What Makes a Minibinder Better Against an Ester Cyclase

The target is an ester cyclase from Pseudomonadota, and the sequence shown may be only one domain of it. The binder is a minibinder of 67 residues. Every structure here is a computer model, and every change in binding is a prediction, not something observed.

Target sequence: MAGTNHDALSDFIEVVFNRGDTEAADGYFEPSLVDHAPWPDQPATVAGFKAGLAELRSSFPDLRMVLERTVVEGDLVVGHCTMSGTHLGEFMGAAPSGRTFSVEAIDIVRMRDGRIAEHWGVVDEAGIARQLGLSA

Starting binder sequence: GGKKMSKIEEALIVLKEQAQNMLEVLKVLEEQYEKTGDEDLEKIIEMAKKMASPILEDMFELMKKES

Predicted complex (target, then binder):
């Protein structure tokens, strides 16, 4: 159902990203997740996703993802998101600066039995670096 | 000589992975747009293309430094 799949993505974003309940992430993914866009230096697994998110939240304890636009087409949910945070922990080897960022992100998930079975995505990571004053 | 991975080579690997992720996203979006013509997908595709330009620019600049 299109509305059910929208709610699943929206709930995942709120519970896992926004509230930081990374242990709840296990309930949102199929065990056989196919992740086309794992975090850098992490395996393409649920465990790798959780580890990468925990690292990101250690740098940005107020990390927030806002789902700006959602398109549901069958079992695919396409999310245009804004990701924001405050540089309060070490990030890319840099001590916290107190600066904020707000960047675009796109996440696409294929849903199966109410869980995420497949993921594609991209975050404007260069934009984060520029906004925090870390780009060369 | 040594066969070490330079800092430029490491940066290029990361940028190549980002570019691959973007291309995979664009491929999925374009395929769905071809099926439905959904106006919100068109807007997301346009935003994705704007995001892609800085990634490609960074790759070109690093490739110039490597040569």
């Amino acid at each position: 159902m299109a509305g059910t799949n929208h709610d699943a993505l929206s709930d995942f974003i709120e519970v896992v990203f926004n509230r930081g309940d990374t242990e709840a992430a296990d309930g949102y993914f199929e065990p056989s997740l196919v992740d086309h866009a794992p975090w850098p230096d992490q395996p393409a697994t649920v465990a790798g996703f959780k580890a990468g998110l925990a690292e990101l939240r250690s740098s940005f304890p107020d990390l927030r993802m806002v789902l700006e636009r959602t398109v549901v087409e069958g079992d695919l949910v396409v999310g245009h998101c804004t990701m924001s945070g405050t540089h309060l922990g070490e990030f890319m080897g840099a001590a916290p600066s107190g600066r904020t960022f707000s960047v675009e992100a796109i996440d696409i998930v294929r849903m199966r039995d109410g869980r995420i079975a497949e993921h594609w995505g991209v975050v404007d990571e260069a934009g984060i670096a520029r906004q925090l004053g870390l780009s060369a | 000589g040594g066969k070490k991975m330079s800092k430029i080579e490491e940066a290029l690997i990361v940028l190549k992975e980002q570019a691959q992720n973007m291309l995979e996203v664009l491929k999925v979006l374009e395929e769905q747009y071809e099926k439905t013509g959904d106006e919100d997908l068109e807007k997301i595709i346009e935003m994705a293309k704007k995001m892609a330009s800085p990634i490609l620019e960074d790759m070109f600049e690093l490739m110039k430094k490597e040569s």

What does the target offer at this site? Its strands present a largely greasy face: V71, L76, V78, I106, I108, W120 and V122. Charged residues sit around it, with R69 and E73 toward one side and E104, D124 and E125 toward another. A helix adds the small residues A126 and A129, and loops bring in A37, P40, L134 and A136. The binder meets this with two helices joined by a short loop at D38. In each trial, one or more substitutions are made to the best design so far, called the reference. The starting binder is the first reference.

Q: The first trial combines V25→M, L41→K and K43→D. On the binder's helix 1, V25 rests against the target's I106, W120 and G121. On helix 2, L41 covers the target's V71 and V78, while K43 lies against R69, a residue of like charge. What happens when all three change?

A: The trio is predicted to destabilize the complex strongly, so the reference stays. The model finds no dependable placement for the new side chains, so there are no new contacts to read. One plausible factor is the charge that K41 would bring to a greasy patch, but the trial cannot separate the three.

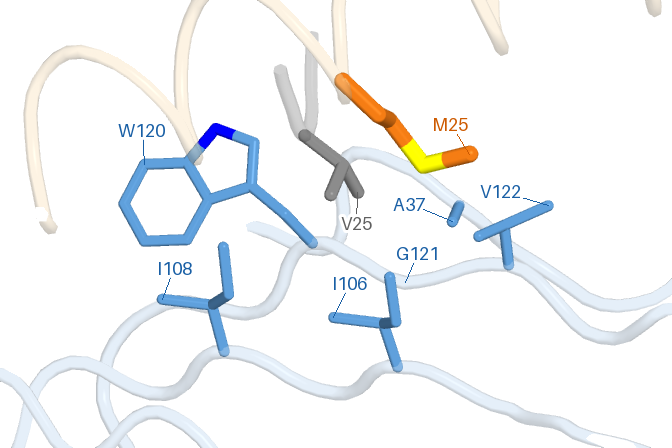
Close-up of V25→M laid onto the earlier design's pose, with the old side chain gray, the new one orange, and the target's A37, I106, I108, W120, G121 and V122 blue. Here and below, any dashes link polar atoms that lie close in one sampled model; the text goes by what most predictions agree on, which may be fewer bonds.

Q: Now take V28→A + A48→L. Binder V28, on helix 1, sits against the target's I108 and W120; binder A48, on helix 2, only grazes I106. One side chain shrinks and the other grows. Does the trade pay?

A: By the model, this pair is far less likely to bind, and the reference is kept. Again the predicted placement is too uncertain to give contacts. Perhaps the smaller A28 covers less of I108 and W120, though A48→L may share the blame.

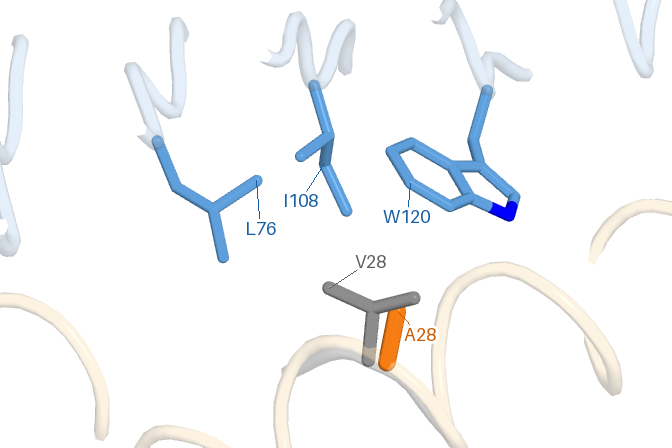
Close-up of V28→A with the target's L76, I108 and W120.

Q: What about N21→Y + V25→I + D40→E? On helix 1, binder N21 touches the target's A37, and V25 touches I106, W120 and G121. At the start of helix 2, binder D40 forms a salt bridge with R69.

A: The model sees essentially no change, and the reference stays. Y21 reaches V122 as well as A37, I25 adds I108, and E40 keeps the salt bridge to R69 while touching V71. The binder's Q18 also gains a hydrogen bond to the backbone of V123. The likely reason for the even result is that the substitutions largely preserve the original chemistry.

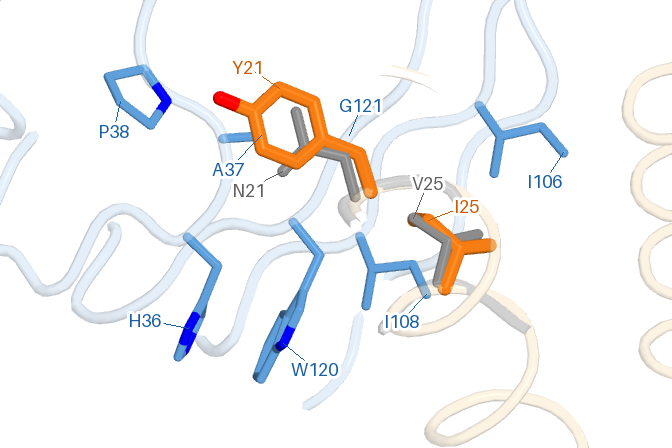
Close-up of V25→I and N21→Y with the target's H36, A37, P38, I106, I108, W120 and G121.

Q: A single substitution comes next: Q32→K. Binder Q32, late in helix 1, lies against the target's L76, and the acidic E73 is nearby. Is a positive charge welcome here?

A: It is predicted to destabilize the complex, and the reference does not move. K32 does touch E73 along with L76, but the hydrogen bond between the binder's T36 and E73 disappears. Possibly the lysine disturbs that existing partnership without repaying its loss.

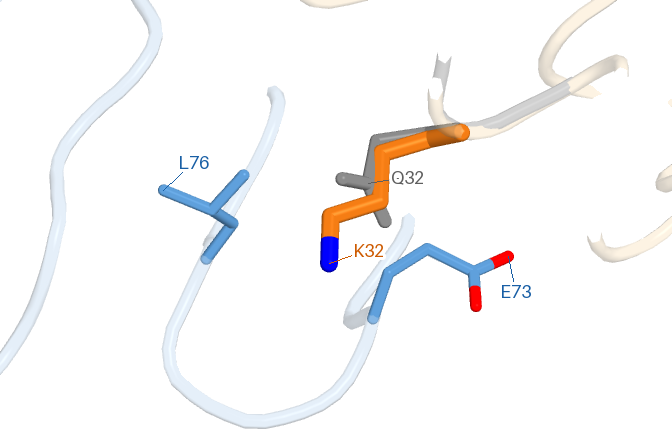
Close-up of Q32→K with the target's E73 and L76.

Q: Can bulk and aromaticity help? This trial makes V28→F + D38→Y. Binder V28 packs against the target's I108 and W120, while D38, in the loop between the helices, sits near E73, which carries the same charge.

A: The complex is predicted to be strongly destabilized, so the reference holds. Yet F28 touches L76, I108 and W120, and Y38 contacts V71 and hydrogen-bonds to E73. Binder E24 also gains a hydrogen bond to W120, while Q32 loses L76 and T36 loses E73. The gains look attractive, and the contacts alone do not explain so large a setback.

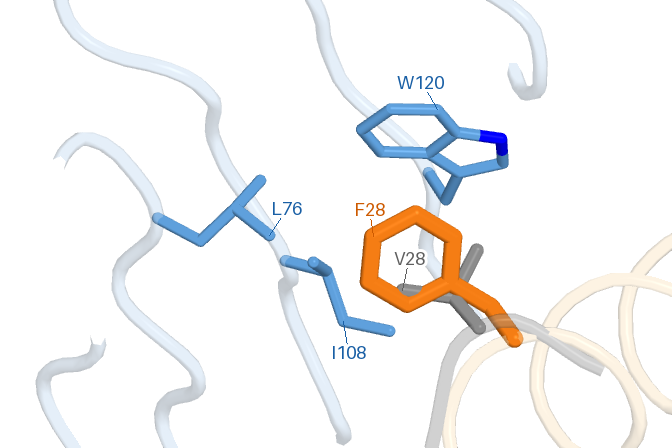
Close-up of V28→F with the target's L76, I108 and W120.

Q: Consider V25→W + Q32→I + D38→R. Binder V25 meets the target's I106, W120 and G121, Q32 meets L76, and D38 faces the like charge of E73. What does the model make of a large ring, a greasy side chain and a reversed charge together?

A: This version is far less likely to bind, by the model, and the reference remains. No reliable placement emerges, so the new contacts are unknown. W25 may simply be too large for the space V25 fills, but the other two substitutions cannot be cleared.

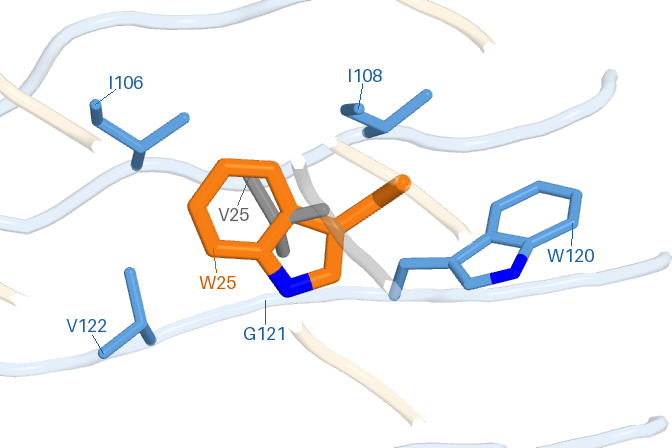
Close-up of V25→W with the target's I106, I108, W120, G121 and V122.

Q: The next pair is V14→I + I44→M. Binder V14, on helix 1, has no steady contact with the target. Binder I44, on helix 2, lies against the target's R69, V78, H80 and I106. How much can two such modest substitutions matter?

A: Together they are predicted to stabilize the complex, and this design becomes the new reference. I14 now touches M92 and E125, and M44 spans R69, T70, V71, V78 and H80, leaving I106. Binder L15 gains A126, while D40 loses its salt bridge with R69. Added greasy contact is a likely reason, but credit cannot be divided between the two.

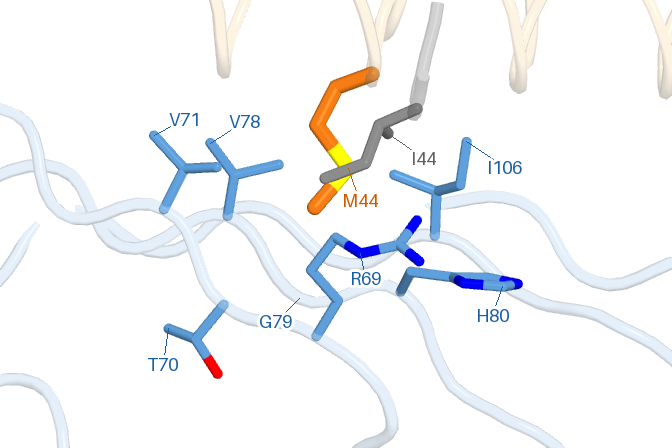
Close-up of I44→M with the target's R69, T70, V71, V78, G79, H80 and I106.

Q: With that design as the reference, A11→M is tried alone. Binder A11, near the start of helix 1, makes no steady contact with the target. Does a longer side chain find anything?

A: Yes: the model rates this design more likely to bind, and it becomes the reference. M11 settles against the target's A126, A129 and S135, although binder Q18 gives up its hydrogen bond to the backbone of V123. A long, nonpolar side chain probably suits this patch of small residues.

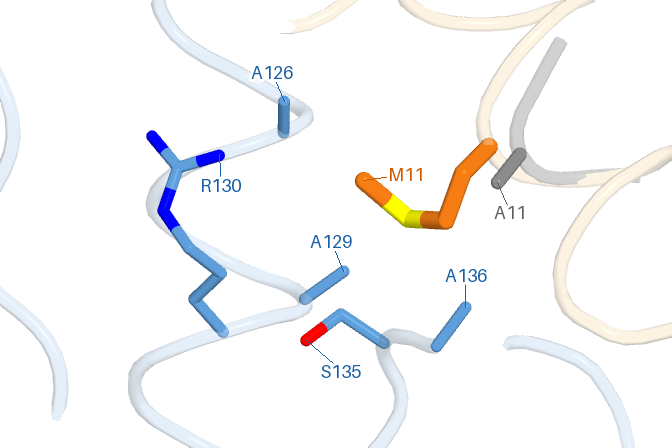
Close-up of A11→M with the target's A126, A129, R130, S135 and A136.

Q: Now Q32→N + D38→K. In the new reference, binder Q32 touches the target's E73 and L76, and D38 touches E73 despite the like charge. What if the first is shortened and the second turned positive?

A: The prediction is about even, so the reference stays. N32 only brushes E73 and L76. K38 forms a salt bridge with E73 and a hydrogen bond to the backbone of V72, but binder T36 loses its hydrogen bond to E73. The new charge pairing may be offset by what is lost around it.

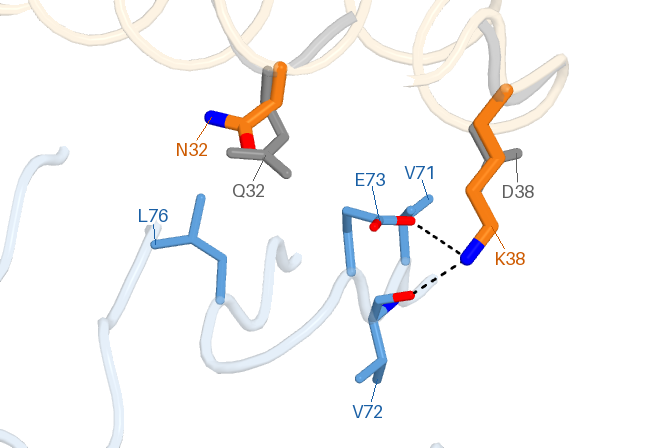
Close-up of D38→K and Q32→N with the target's V71, V72, E73 and L76.

Q: Would two aromatic side chains do well as N21→F + D40→Y? Binder N21 now sits against the target's V122, and D40 against V71.

A: Binding is predicted to weaken greatly, and the reference is unchanged. The model gives no trustworthy position for either ring, so no new contacts can be named. The added bulk may be hard to place, but which substitution matters more is left open.

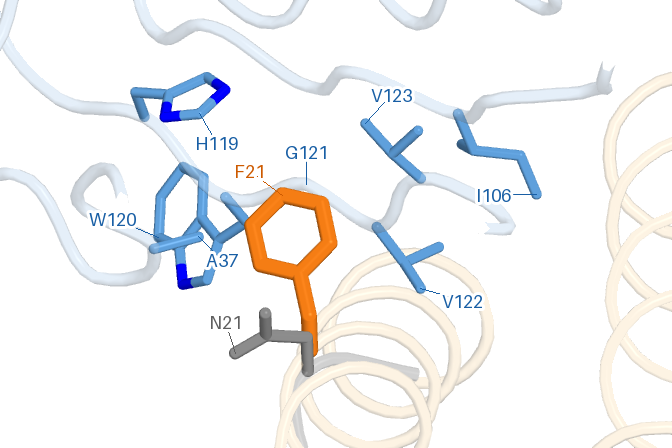
Close-up of N21→F laid onto the earlier design's pose, with the target's A37, I106, H119, W120, G121, V122 and V123.

Q: This trial makes Q18→N + T36→M + D38→E. Binder Q18 packs against the target's D124 and hydrogen-bonds to the backbone of A126. Binder T36 hydrogen-bonds to E73, and D38 lies beside that same residue. Are these gentle swaps?

A: Not to the model, which predicts a strongly destabilized complex; the reference survives. N18 bonds instead to the backbone of V123 and touches E125. M36 touches V71 and E73 without the hydrogen bond, and E38 merely skims V71. Binder K7 also loses L134 and A136. Losing polar contacts probably contributes, though no single substitution can be blamed.

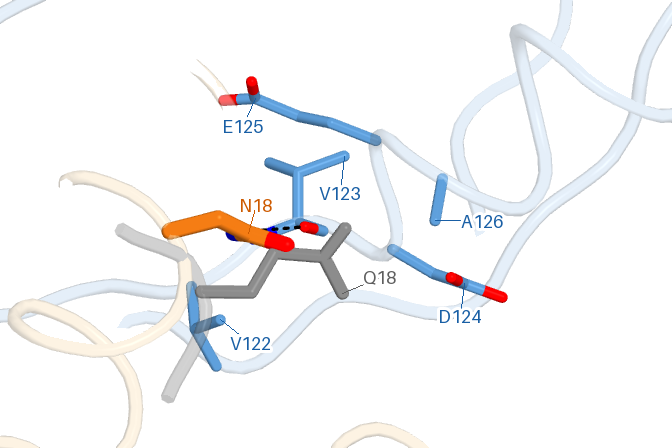
Close-up of Q18→N with the target's V122, V123, D124, E125 and A126.

Q: Next come E17→Y + L41→E. Binder E17, on helix 1, sits near the target's E125, a like charge. Binder L41, on helix 2, packs against V71 and E73. One substitution removes a negative charge and the other adds one. Which way does the balance tip?

A: The model makes this pair far less likely to bind, and the reference stays. Y17 packs on P40 and hydrogen-bonds to the backbone of P38. E41 still touches V71 but now brings a like charge close to E73, and binder T36 loses its hydrogen bond there. That repulsion is a reasonable suspect, not an isolated cause.

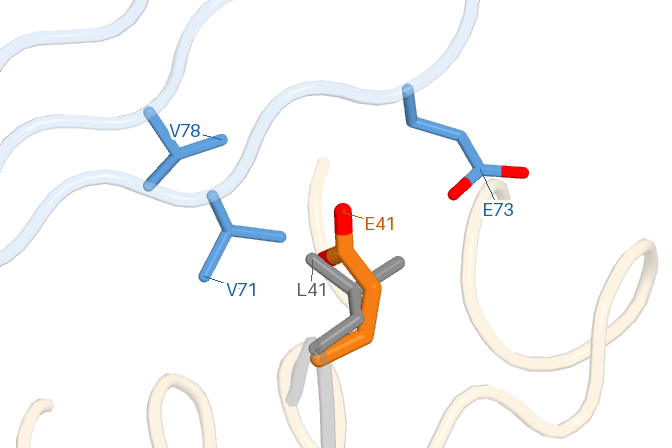
Close-up of L41→E with the target's V71, E73 and V78.

Q: What follows from V25→Q + Q32→H + L41→F? Binder V25 covers the target's I106, I108, W120 and G121. Binder Q32 touches E73 and L76, and L41 touches V71 and E73.

A: A large predicted loss of binding follows, so the reference is kept. Q25 hydrogen-bonds to the backbone of I106 and touches I108, but no longer covers W120 or G121. H32 keeps only L76, while F41 adds L76 to its earlier contacts. A polar side chain at 25 may fit this greasy surface poorly, although three substitutions are mixed here.

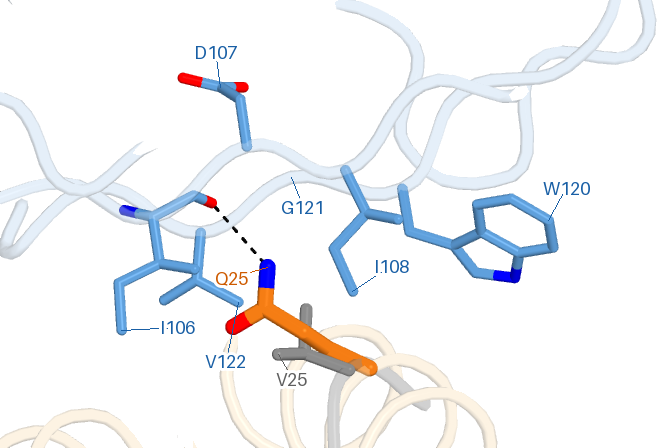
Close-up of V25→Q with the target's I106, D107, I108, W120, G121 and V122.

Q: Return to position 11 for a single substitution, M11→E. The binder's M11 rests on the target's A126, A129 and S135. Can a charged side chain take its place?

A: It is predicted to destabilize the complex, and M11 stays in the reference. E11 finds no steady contact with the target, and binder K7 loses L134 and A136, even though Q18 gains a hydrogen bond to E125. A charged glutamate is probably a poor match for a mostly nonpolar patch.

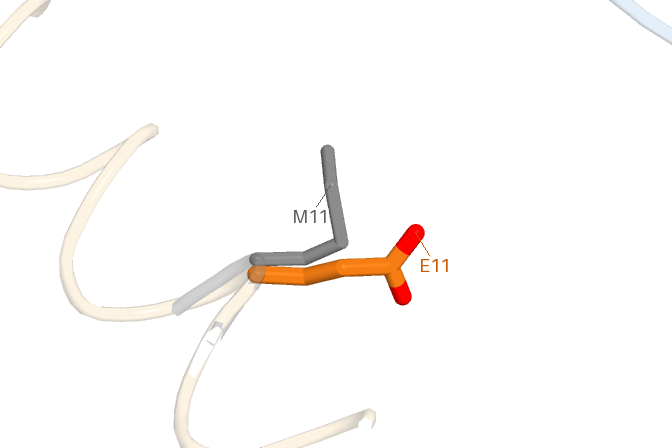
Close-up of M11→E, the old binder laid onto the new pose, where no target residue is close enough to be drawn.

Q: How about trimming three places at once, with T36→V + D40→G + M47→V? Binder T36 hydrogen-bonds to the target's E73, D40 touches V71, and M47, on helix 2, packs against H80 and I106.

A: The model sees no meaningful difference, and the reference stands. V36 still touches E73 but without the hydrogen bond, G40 barely meets V71, and V47 keeps H80 but not I106. Binder M44 picks up V71. Contacts are mostly lost, so they do not show why the prediction holds level.

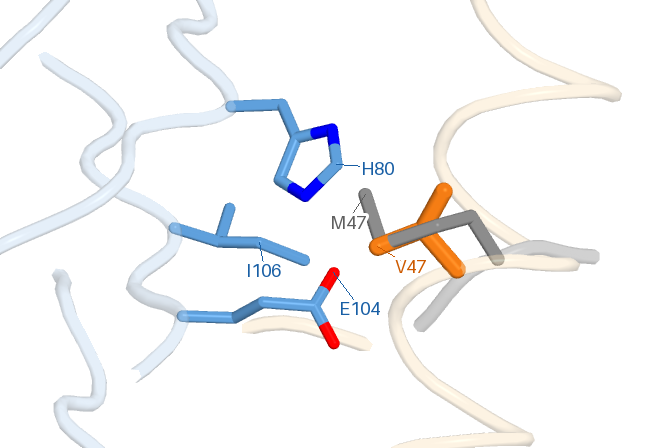
Close-up of M47→V with the target's H80, E104 and I106.

Q: Here is D40→Y + L41→H, neighbors at the start of helix 2. Binder D40 touches the target's V71; binder L41 touches V71 and E73. Does a ring at each position bring more of the target within reach?

A: It does, yet the complex is predicted to be strongly destabilized, and the reference stays. Y40 contacts R69, V71 and H80, with a hydrogen bond to H80, and H41 contacts V71 and V78. Far away, binder K7 loses L134 and A136. The local contacts offer no clear explanation for the size of the drop.

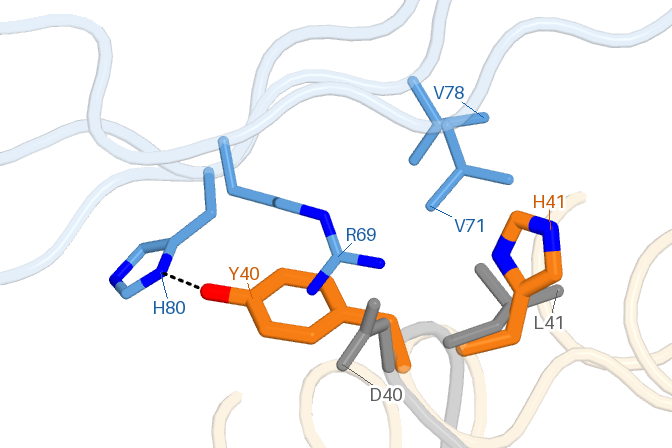
Close-up of D40→Y and L41→H, the old binder laid onto the new pose, with the target's R69, V71, V78 and H80.

Q: What does V25→I do by itself? In the reference, binder V25 sits against the target's I106, I108, W120 and G121.

A: Very little: predicted binding is about the same, and the reference does not change. I25 keeps I106, I108 and G121, and exchanges W120 for V122. The two side chains are both greasy and close in size, which likely explains the tie.

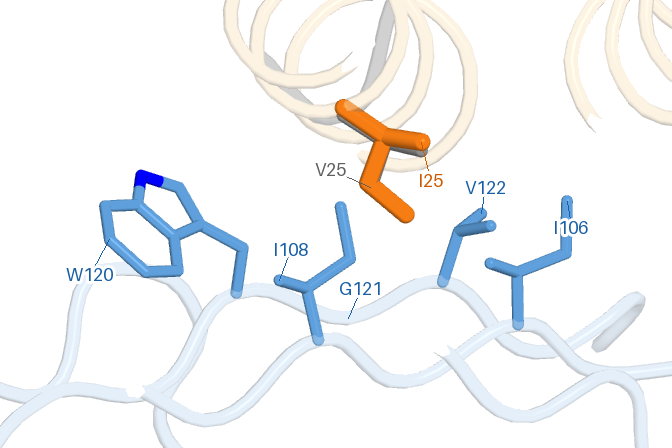
Close-up of V25→I with the target's I106, I108, W120, G121 and V122.

Q: This trial touches both ends of the contact with K7→L + Q18→K + M51→S. Binder K7 hydrogen-bonds to the backbone of the target's L134 and packs on A136. Q18 bonds to the backbone of A126, and M51, on helix 2, covers E104, A105 and I106. Can the interface spare them?

A: By the model it is far less likely to bind without them, so the reference stays. L7 and K18 find no steady contact, S51 only skims V122, and the whole binder shifts in its pose. M11 loses its contacts too. The short, polar S51 probably cannot replace the greasy cover of M51, but the three effects are tangled.

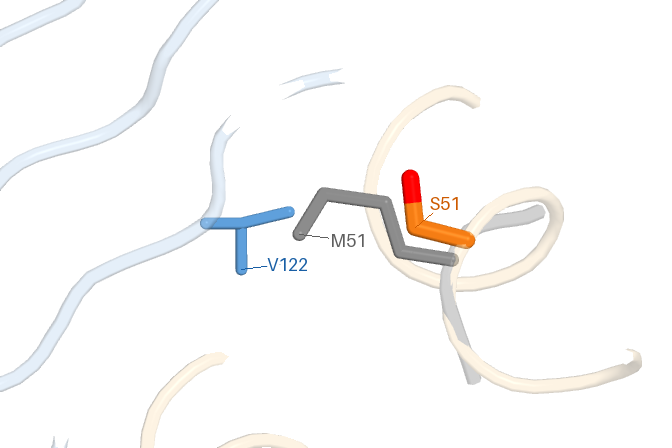
Close-up of M51→S, the old binder laid onto the new pose, with the target's V122.

Q: Finally, consider K43→E + M47→V + P54→I, all on helix 2. Binder K43 has no steady contact in the reference, though the target's R69 is in the neighborhood. Binder M47 packs on H80 and I106, and P54 touches nothing on the target. What should we expect?

A: The trio is predicted to stabilize the complex, and it becomes the new reference. E43 forms a salt bridge with R69, V47 keeps both H80 and I106, and I54 still has no steady contact. Binder K65 gains A136, while K7 loses its hydrogen bond to L134 and V25 loses I106. Opposite charges at E43 and R69 are a likely help, though the trial does not isolate them.

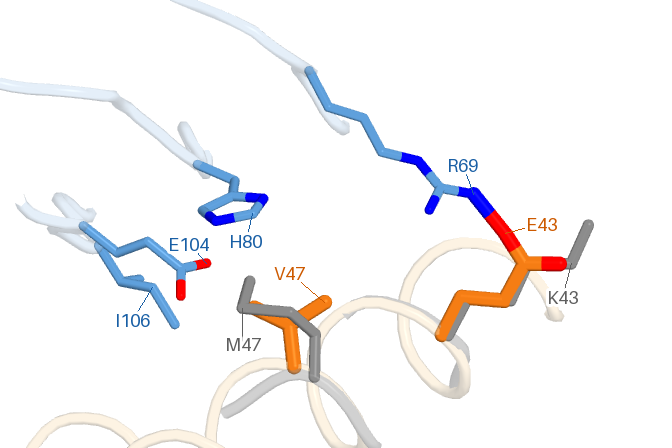
Close-up of M47→V and K43→E with the target's R69, H80, E104 and I106.

This last reference is the best design overall, and the model rates it far more likely to bind than the start. It carries A11→M, V14→I, K43→E, I44→M, M47→V and P54→I.

Final binder sequence: GGKKMSKIEEMLIILKEQAQNMLEVLKVLEEQYEKTGDEDLEEMIEVAKKMASIILEDMFELMKKES

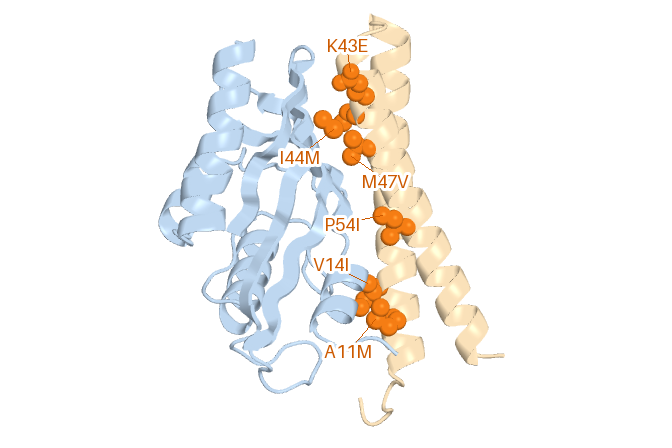
The whole final complex, with the target pale blue, the binder pale orange, and the side chains that differ from the start shown as orange spheres.

So what does this target want from a binder? The predictions favor a greasy ridge along helix 1. V25, V28 and L29 cover the target's I108 and W120 region, and position 25 accepts valine or isoleucine about equally. Methionine, tryptophan and glutamine at 25, like alanine and phenylalanine at 28, appear only in combinations that fare much worse, so they are best treated with caution.

Nearer the start of that helix, position 11 gives the clearest lesson, because it is tested alone both ways: methionine is favored over alanine, and glutamate is disfavored. Isoleucine at 14 also belongs to a favorable pair, as does methionine at 44 on helix 2.

On helix 2, leucine at 41 looks like the safe choice against V71. Lysine, glutamate, phenylalanine and histidine all arrive there in losing combinations, though never alone. M51 covers E104, A105 and I106, and is worth keeping on present evidence. Position 47 seems to tolerate valine.

Charge needs matching to its neighbor. Near the target's R69, a glutamate at 43 is favored within its trio, yet aspartate there sits in a losing one, so a negative charge alone is no guarantee. Near E73, lysine at 32 is disfavored even when tested alone, while lysine at 38 breaks even alongside another substitution. T36 can hydrogen-bond to E73, but losing that bond is not always costly.

Above all, be wary of judging by contacts alone. Several substitutions gain a ring contact or a hydrogen bond and are still predicted to bind far less well. The predictions favor modest, well-matched side chains that leave the rest of the interface in place.